Designing a nanobody against a Sel1 repeat protein

A surface made of helices and connecting loops poses a chemical problem: a binder must cover nonpolar side chains without crowding them, and compensate any polar groups it strips of water. Here the surface belongs to a Sel1 repeat family protein from Alphaproteobacteria, possibly one domain of it, and the binder is a 125-residue nanobody. All structures and binding outcomes below are computed predictions, not measurements.

Target sequence: MKFFVIAAHIFFLTAQNAFSQSFDKGFTAYMLGNYFQAIIEWRHKASLGSATAMANLGNMYEVGAGVEQDKVLAHQWYNLAASNGDVVARKNKQNLEKNMTELQISNARILAKKCMVSGYLDCD

Starting nanobody: QVQLQESGGGLVQAGGSLRLSCAASGHSLNKYSVGWFRQAPGKEREFVGAIDWFSSYTSYADSVKDRFTISRDNAKNTVYLEMNNLKPEDTAVYYCAATNPREGKNVGSPGPAYWGQGTQVTVSS

Here is the predicted structure of the unmutated complex.
Amino acid sequence: MKFFVIAAHIFFLTAQNAFSQSFDKGFTAYMLGNYFQAIIEWRHKASLGSATAMANLGNMYEVGAGVEQDKVLAHQWYNLAASNGDVVARKNKQNLEKNMTELQISNARILAKKCMVSGYLDCD
Amino acid sequence: QVQLQESGGGLVQAGGSLRLSCAASGHSLNKYSVGWFRQAPGKEREFVGAIDWFSSYTSYADSVKDRFTISRDNAKNTVYLEMNNLKPEDTAVYYCAATNPREGKNVGSPGPAYWGQGTQVTVSS
Repeated sequence: MKFFVIAAHIFFLTAQNAFSQSFDKGFTAYMLGNYFQAIIEWRHKASLGSATAMANLGNMYEVGAGVEQDKVLAHQWYNLAASNGDVVARKNKQNLEKNMTELQISNARILAKKCMVSGYLDCD
Repeated sequence: QVQLQESGGGLVQAGGSLRLSCAASGHSLNKYSVGWFRQAPGKEREFVGAIDWFSSYTSYADSVKDRFTISRDNAKNTVYLEMNNLKPEDTAVYYCAATNPREGKNVGSPGPAYWGQGTQVTVSS
């Protein structure tokens, strides 16, 4: 009983931290229309392994907000986000593929692997 | 151009709950990311939380996480802010804002942000 209660508290705190979304300077800039600043903030969070920041970068490259539109880089960032557990990024990646050539998809996967192996430092 | 109107503000006692609405006209919100900001007297406007347009991804300020929830109702063209366990420090004018990144296609230029007029929330102790 005592051990079970301790385990429940640990899981609850871990689940809350994993579910709770902390303050996102990038999302604040994004909501103000400051898309370039949002990208700067999310690139920093992505270098720390944030799947949410990776998904947001994917969206910015997909639509060309704050950066030049680039489907290959969008796919790269969605792929990395999905690999870090972002289910929505997986859906976005699959939808984006409908408008990409197989060569573009292949290149995007190569770039995603290069980015991941570098510890998220070589991602452009 | 999308036009936004907040409603549902008012006076509530600490520990209480309130639901704000951000209703849009002119355009459908289903292609807009929508967020909530607040401004207390003498303070800068601060981010409260937002919901993106295609994934229902949400993000919240740390001060409100686990107490506030944002949801979207596309049929009513409205985004909601559910505020629970309200505290006196939540007292502010609450604004909704919307952005569509497809409208800001120039690199390095800010895209448009559309704002409502605000609704007062007052939390008494």

Residues are numbered sequentially along each chain, not by an antibody scheme. Each variant is made from, and compared with, the best design so far, called the working design.

Does the variant with alanine in place of Pro101 bind more tightly than the starting nanobody?

Result: No; predicted binding is weaker, and the starting design stays. Neither version of this CDR3 loop yields a reliable model of the complex, so contacts cannot explain the difference.

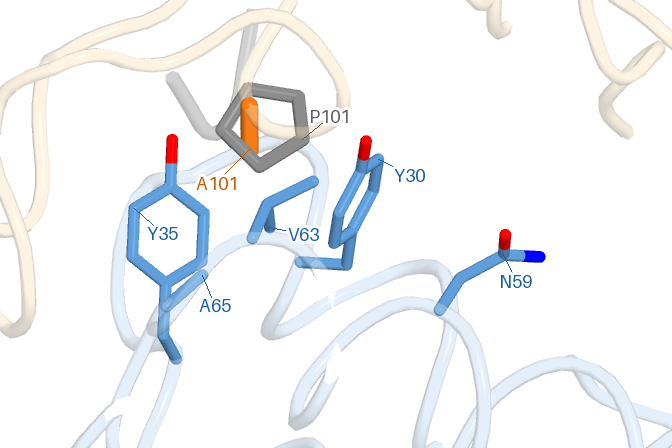
Alanine in place of Pro101 near target Tyr30 and Tyr35, with the old side chain gray, the new one orange and target residues blue. Only one of the repeated predictions is pictured each time, with dashes for its possible hydrogen bonds; the text follows the consensus of the predictions, so the two can differ.

If we put methionine in place of Asp52, do we lose affinity?

Result: No, predicted affinity rises greatly, and the edit is carried forward. The nanobody now takes a definite position, with this CDR2 methionine against target Phe27 and Tyr30. A flexible nonpolar chain probably suits those rings better than a carboxylate, which is costly to bury.

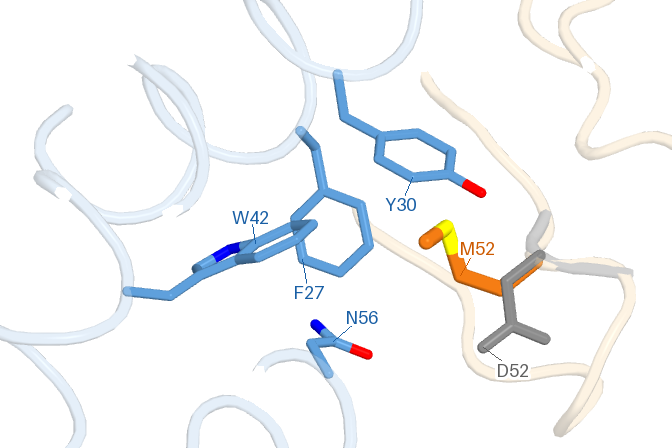
Methionine in place of Asp52 near target Phe27 and Tyr30, with the old binder superimposed on the new pose.

Does proline in place of Tyr57 leave binding better or worse?

Result: Worse, by prediction, so tyrosine stays. This CDR2 tyrosine touches target Thr52, Ala55 and Asp86, hydrogen bonding to the last. Proline, which cannot make that bond, meets target Val88 instead. The nanobody shifts, giving up contacts with target Met31 and Leu32.

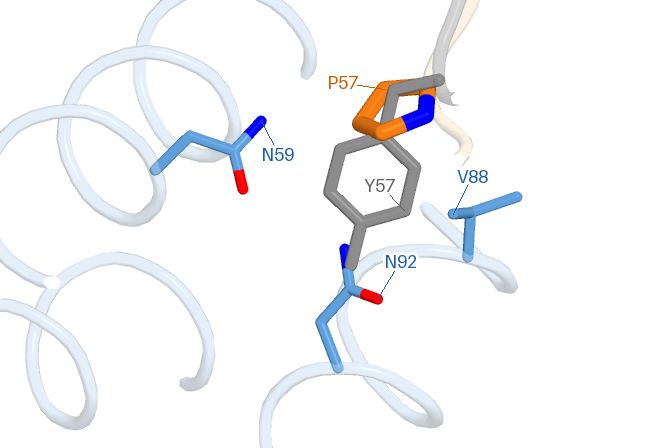
Proline in place of Tyr57 near target Val88 and Asn92, with the binders superimposed.

Suppose we order the variant with threonine in place of Ser33 and alanine in place of Gly35. Should we expect better or worse binding?

Result: Far worse; predicted binding drops, and neither edit is kept. In CDR1, Ser33 hydrogen bonds to target Tyr30 and Gly35 grazes target Met31, whereas the variant has no dependable placement. The added methyl groups may crowd the interface, though neither can be blamed alone.

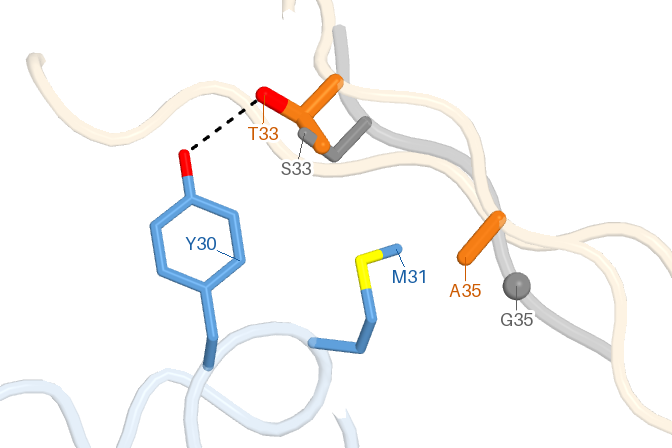
Threonine in place of Ser33 and alanine in place of Gly35, near target Tyr30 and Met31.

Does alanine in place of Met52 give better affinity than the working design has?

Result: No, predicted affinity is far poorer, so methionine stays. Without its contacts to target Phe27 and Tyr30, the complex becomes uncertain again. Since alanine and aspartate both fare badly, removing charge seems insufficient; methionine's nonpolar reach probably matters.

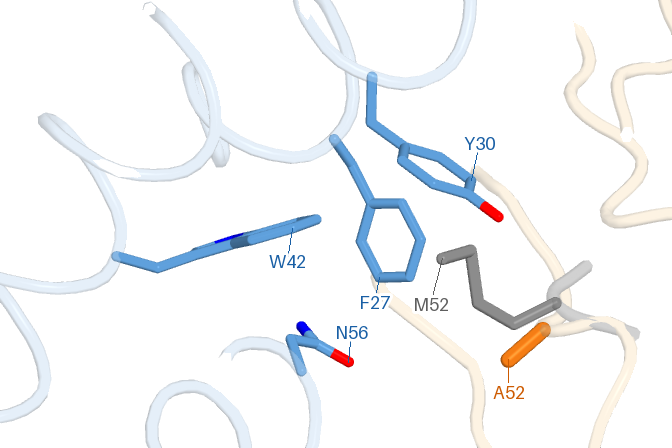
Alanine in place of Met52, near target Phe27, Tyr30 and Trp42.

Does the variant with valine in place of Thr99 and threonine in place of Ala113 weaken or strengthen the association?

Result: It strengthens the modelled association, and both CDR3 edits are carried forward. Val99 keeps threonine's contacts with target Tyr30 and Met31 but loses its hydrogen bond to target Tyr35. Where Ala113 rests against target Leu32, Thr113 hydrogen bonds to the target backbone at Met31 and Leu32. The gain could come from more nonpolar packing, the new bonds, or both.

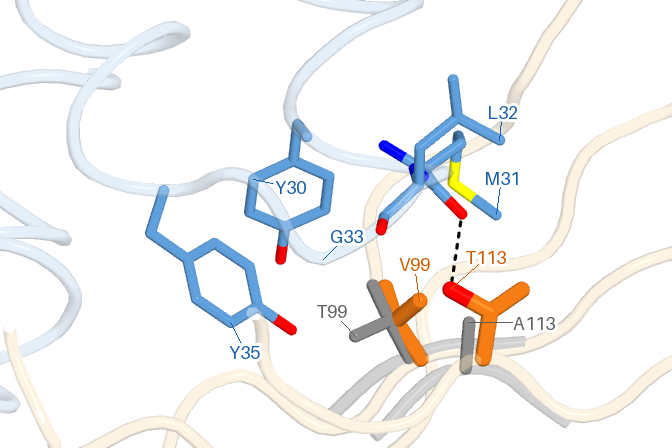
Valine in place of Thr99 and threonine in place of Ala113, near target Tyr30, Met31 and Leu32.

With phenylalanine in place of Tyr57 and isoleucine in place of Ser59, does the nanobody bind more tightly?

Result: No; computed binding is weaker, and both CDR2 edits are dropped. Phe57 touches target Phe27 and Thr52 but lacks the hydroxyl for bonding to target Asp86. Binder position 59 meets target Phe27 either way. The missing hydroxyl is a plausible cause, though the pair does not isolate it.

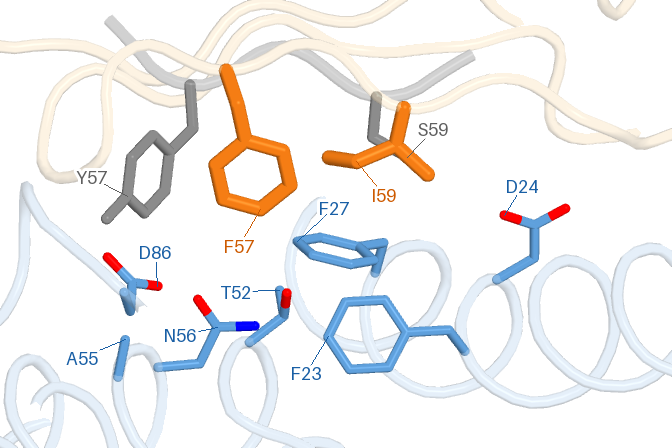
Phenylalanine in place of Tyr57 and isoleucine in place of Ser59, near target Phe27, Thr52 and Asp86.

If we put isoleucine in place of Val99, do we lose affinity?

Result: Yes, predicted affinity falls sharply, so valine stays. Isoleucine keeps target Met31 but trades target Tyr30 for Tyr35. Hydrogen bonds from binder Gly111 and Thr113 to the target backbone at Gly33 and Leu32 disappear, suggesting that one extra carbon is enough to disturb CDR3.

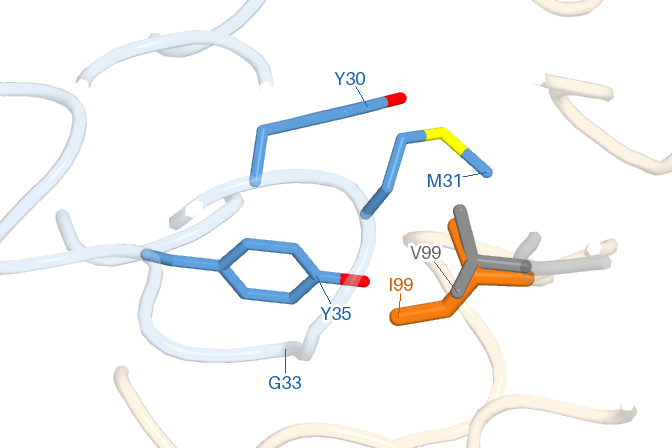
Isoleucine in place of Val99, near target Tyr30, Met31 and Tyr35.

Is binding better or worse with isoleucine in place of Tyr57?

Result: Worse in the prediction, and the edit is dropped. Isoleucine retains target Ala55 but loses target Thr52 and the hydrogen bond to target Asp86. Nonpolar bulk alone apparently cannot replace a long ring with a polar tip.

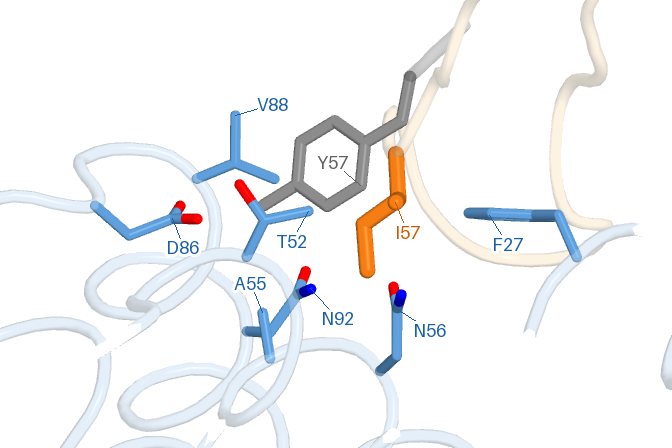
Isoleucine in place of Tyr57, near target Thr52, Ala55 and Asp86.

Before ordering a variant with threonine in place of Gly35, should we expect it to bind better or worse?

Result: Far worse; modelled binding drops, and glycine stays. Glycine lies just within reach of target Met31, while threonine meets target Phe19 in a shifted complex. Binder Ser33 loses its bond to target Tyr30, and binder Phe37 leaves target Met31 and Leu32. The original arrangement seems to have little room for a side chain here.

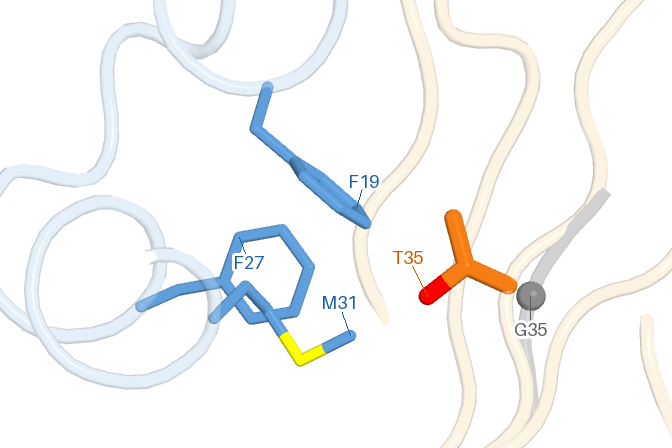
Threonine in place of Gly35 near target Phe19 and Met31, with the binders superimposed.

Does serine in place of Pro110 give better affinity?

Result: No, predicted affinity is about equal, and proline stays. Proline rests on target Asn34, while serine only brushes target Gly33, Asn34 and Tyr35. A new backbone bond from binder Gly104 to target Gly66 may offset both the looser fit and the approach of binder Asp62 to the like-charged target Asp24.

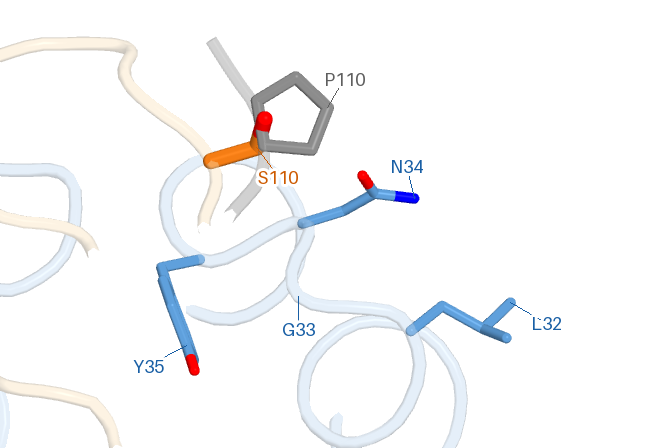
Serine in place of Pro110, near target Gly33, Asn34 and Tyr35.

Does the variant with tryptophan in place of Val99 and tyrosine in place of Gly104 weaken or strengthen the association?

Result: It greatly weakens the predicted association, and neither edit is kept. Trp99 touches target Met31 but no longer Tyr30. Where glycine only skims the surface, Tyr104 bonds to target Tyr30 and lies against target Tyr35, Val63 and Ala65. Yet the nanobody shifts and loses framework contacts with target Thr28, Met31 and Leu32. Crowding at position 99 would fit the isoleucine result, though Tyr104 may contribute.

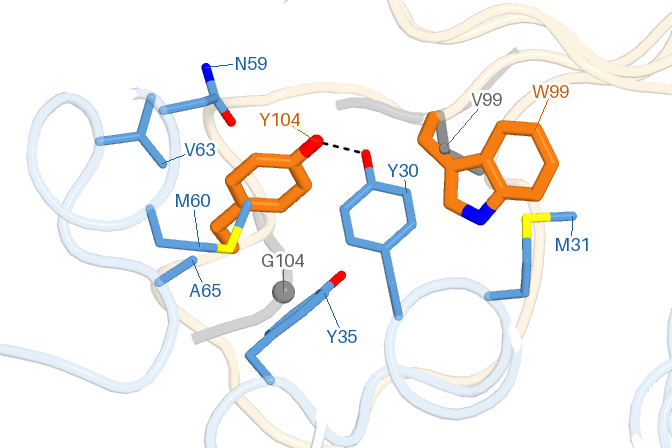
Tryptophan in place of Val99 and tyrosine in place of Gly104 near target Tyr30, Met31 and Tyr35, with the binders superimposed.

Does the variant with asparagine in place of Ser59 and leucine in place of Gly111 bind more tightly?

Result: No, computed binding is essentially unchanged, and the working design stands. The asparagine keeps target Phe27, adds target Phe23 and bonds to the target backbone at Ser22 and Asp24. Leucine preserves glycine's backbone bond to target Gly33 and reaches target Tyr35. Losses elsewhere, including binder Thr113's bond to target Leu32, may cancel these gains.

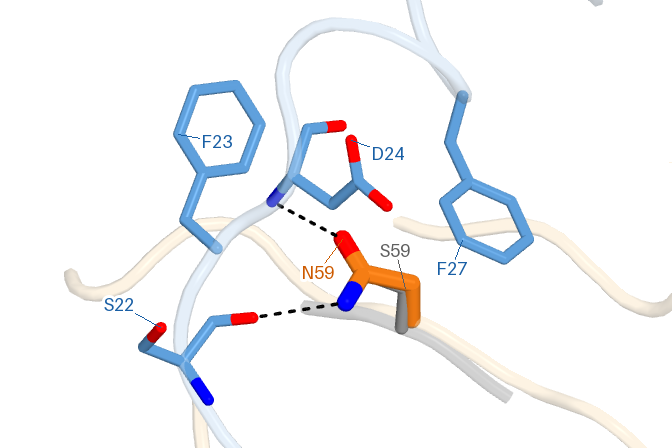
Asparagine in place of Ser59, near target Ser22, Asp24 and Phe27.

If we put methionine in place of Ser33 and threonine in place of Phe54, do we lose affinity?

Result: Yes, predicted affinity falls, and both edits are dropped. Met33 touches target Phe27, Tyr30 and Met31 but forfeits serine's hydrogen bond, while binder Met52 loses target Phe27. In CDR2, Phe54's packing against target Asn56 and Asn59 gives way to glancing contacts. Either edit could be responsible.

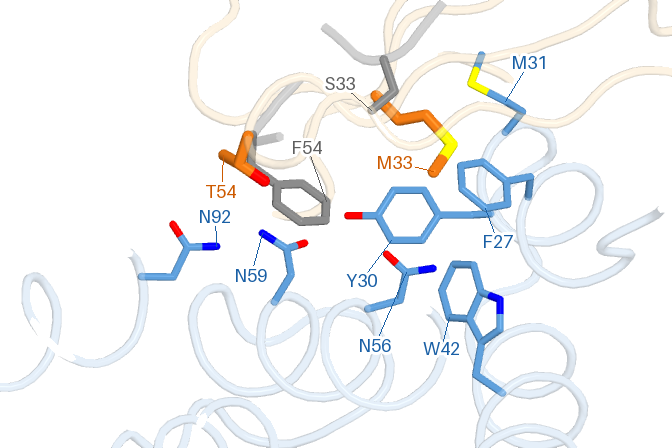
Methionine in place of Ser33 and threonine in place of Phe54, near target Phe27, Tyr30 and Asn59.

Do methionine in place of Val34 and glycine in place of Pro110 leave binding better or worse?

Result: Worse, as modelled, so neither is kept. CDR1 position 34 hardly meets target Met31 in either form. Gly110 gives up proline's contact with target Asn34 and takes over binder Gly111's backbone bond to target Gly33. Other backbone bonds form and break, so the contacts offer no clear explanation; added loop flexibility is one possibility.

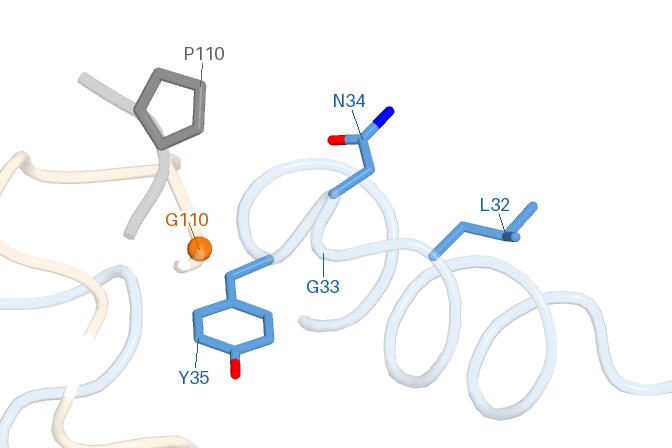
Glycine in place of Pro110, near target Gly33 and Asn34.

If we order the variant with asparagine in place of Ser55 and lysine in place of Asn106, should it bind better or worse?

Result: Better; predicted binding improves, and both edits are kept. In CDR3, Asn106 has no lasting partner, whereas Lys106 lies along target Val67 and Glu68, and binder Lys105 gains a backbone bond to target Gly66. In CDR2, Asn55 grazes target Val88, as serine does, and also target Asn56. Lysine's long chain and positive charge may suit this acidic loop, but its effect is not isolated.

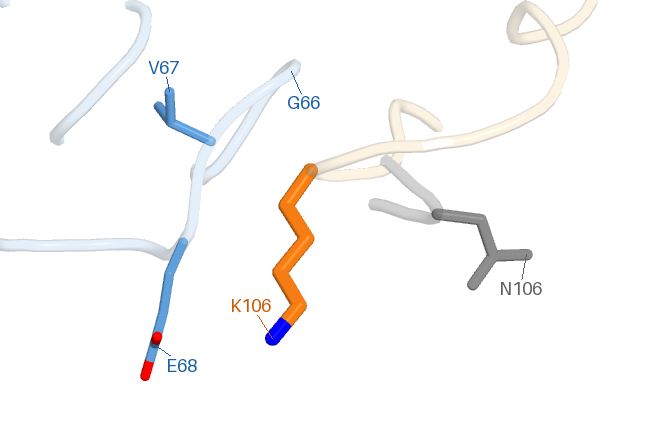
Lysine in place of Asn106 near target Gly66, Val67 and Glu68, with the binders superimposed.

The best design overall carries Met52, Asn55, Val99, Lys106 and Thr113. Its interface is modelled with confidence, and it is predicted to bind far better than the start.

Final nanobody: QVQLQESGGGLVQAGGSLRLSCAASGHSLNKYSVGWFRQAPGKEREFVGAIMWFNSYTSYADSVKDRFTISRDNAKNTVYLEMNNLKPEDTAVYYCAAVNPREGKKVGSPGPTYWGQGTQVTVSS

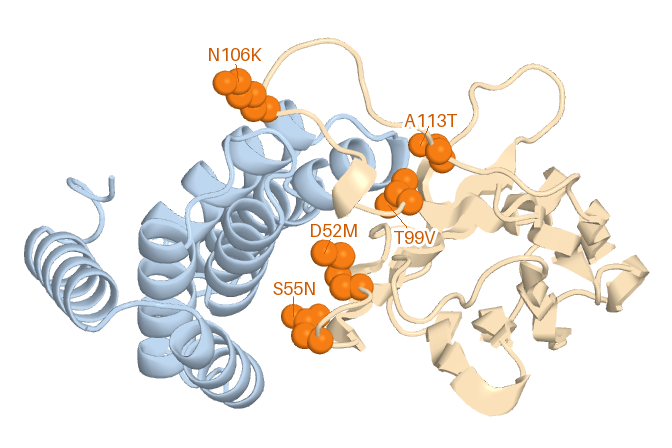
The final complex, with the target pale blue, the binder pale orange and side chains that differ from the start as orange spheres.

The predictions favor a close nonpolar cover over target Phe27, Tyr30, Met31 and Leu32. Binder Met52 has the clearest support, with framework Phe37, Phe47 and Trp115 covering more of the patch. They also favor small residues nearby: a hydrogen-bonding serine at binder position 33, glycine at 35 and nothing larger than valine at 99. Tyrosine is preferred at 57, although in the final model it rests on target Phe27 and Thr52, so its earlier bond to target Asp86 may not be the whole reason.

Around that patch, the favored design bonds to the target backbone through binder Lys105, Gly111 and Thr113, and sets Lys106 beside target Glu68, though the gains involving positions 106 and 113 come from paired edits. The predictions argue against aspartate or alanine at binder position 52, against added bulk at 35 or 99, and against new contacts bought at the expense of the central fit.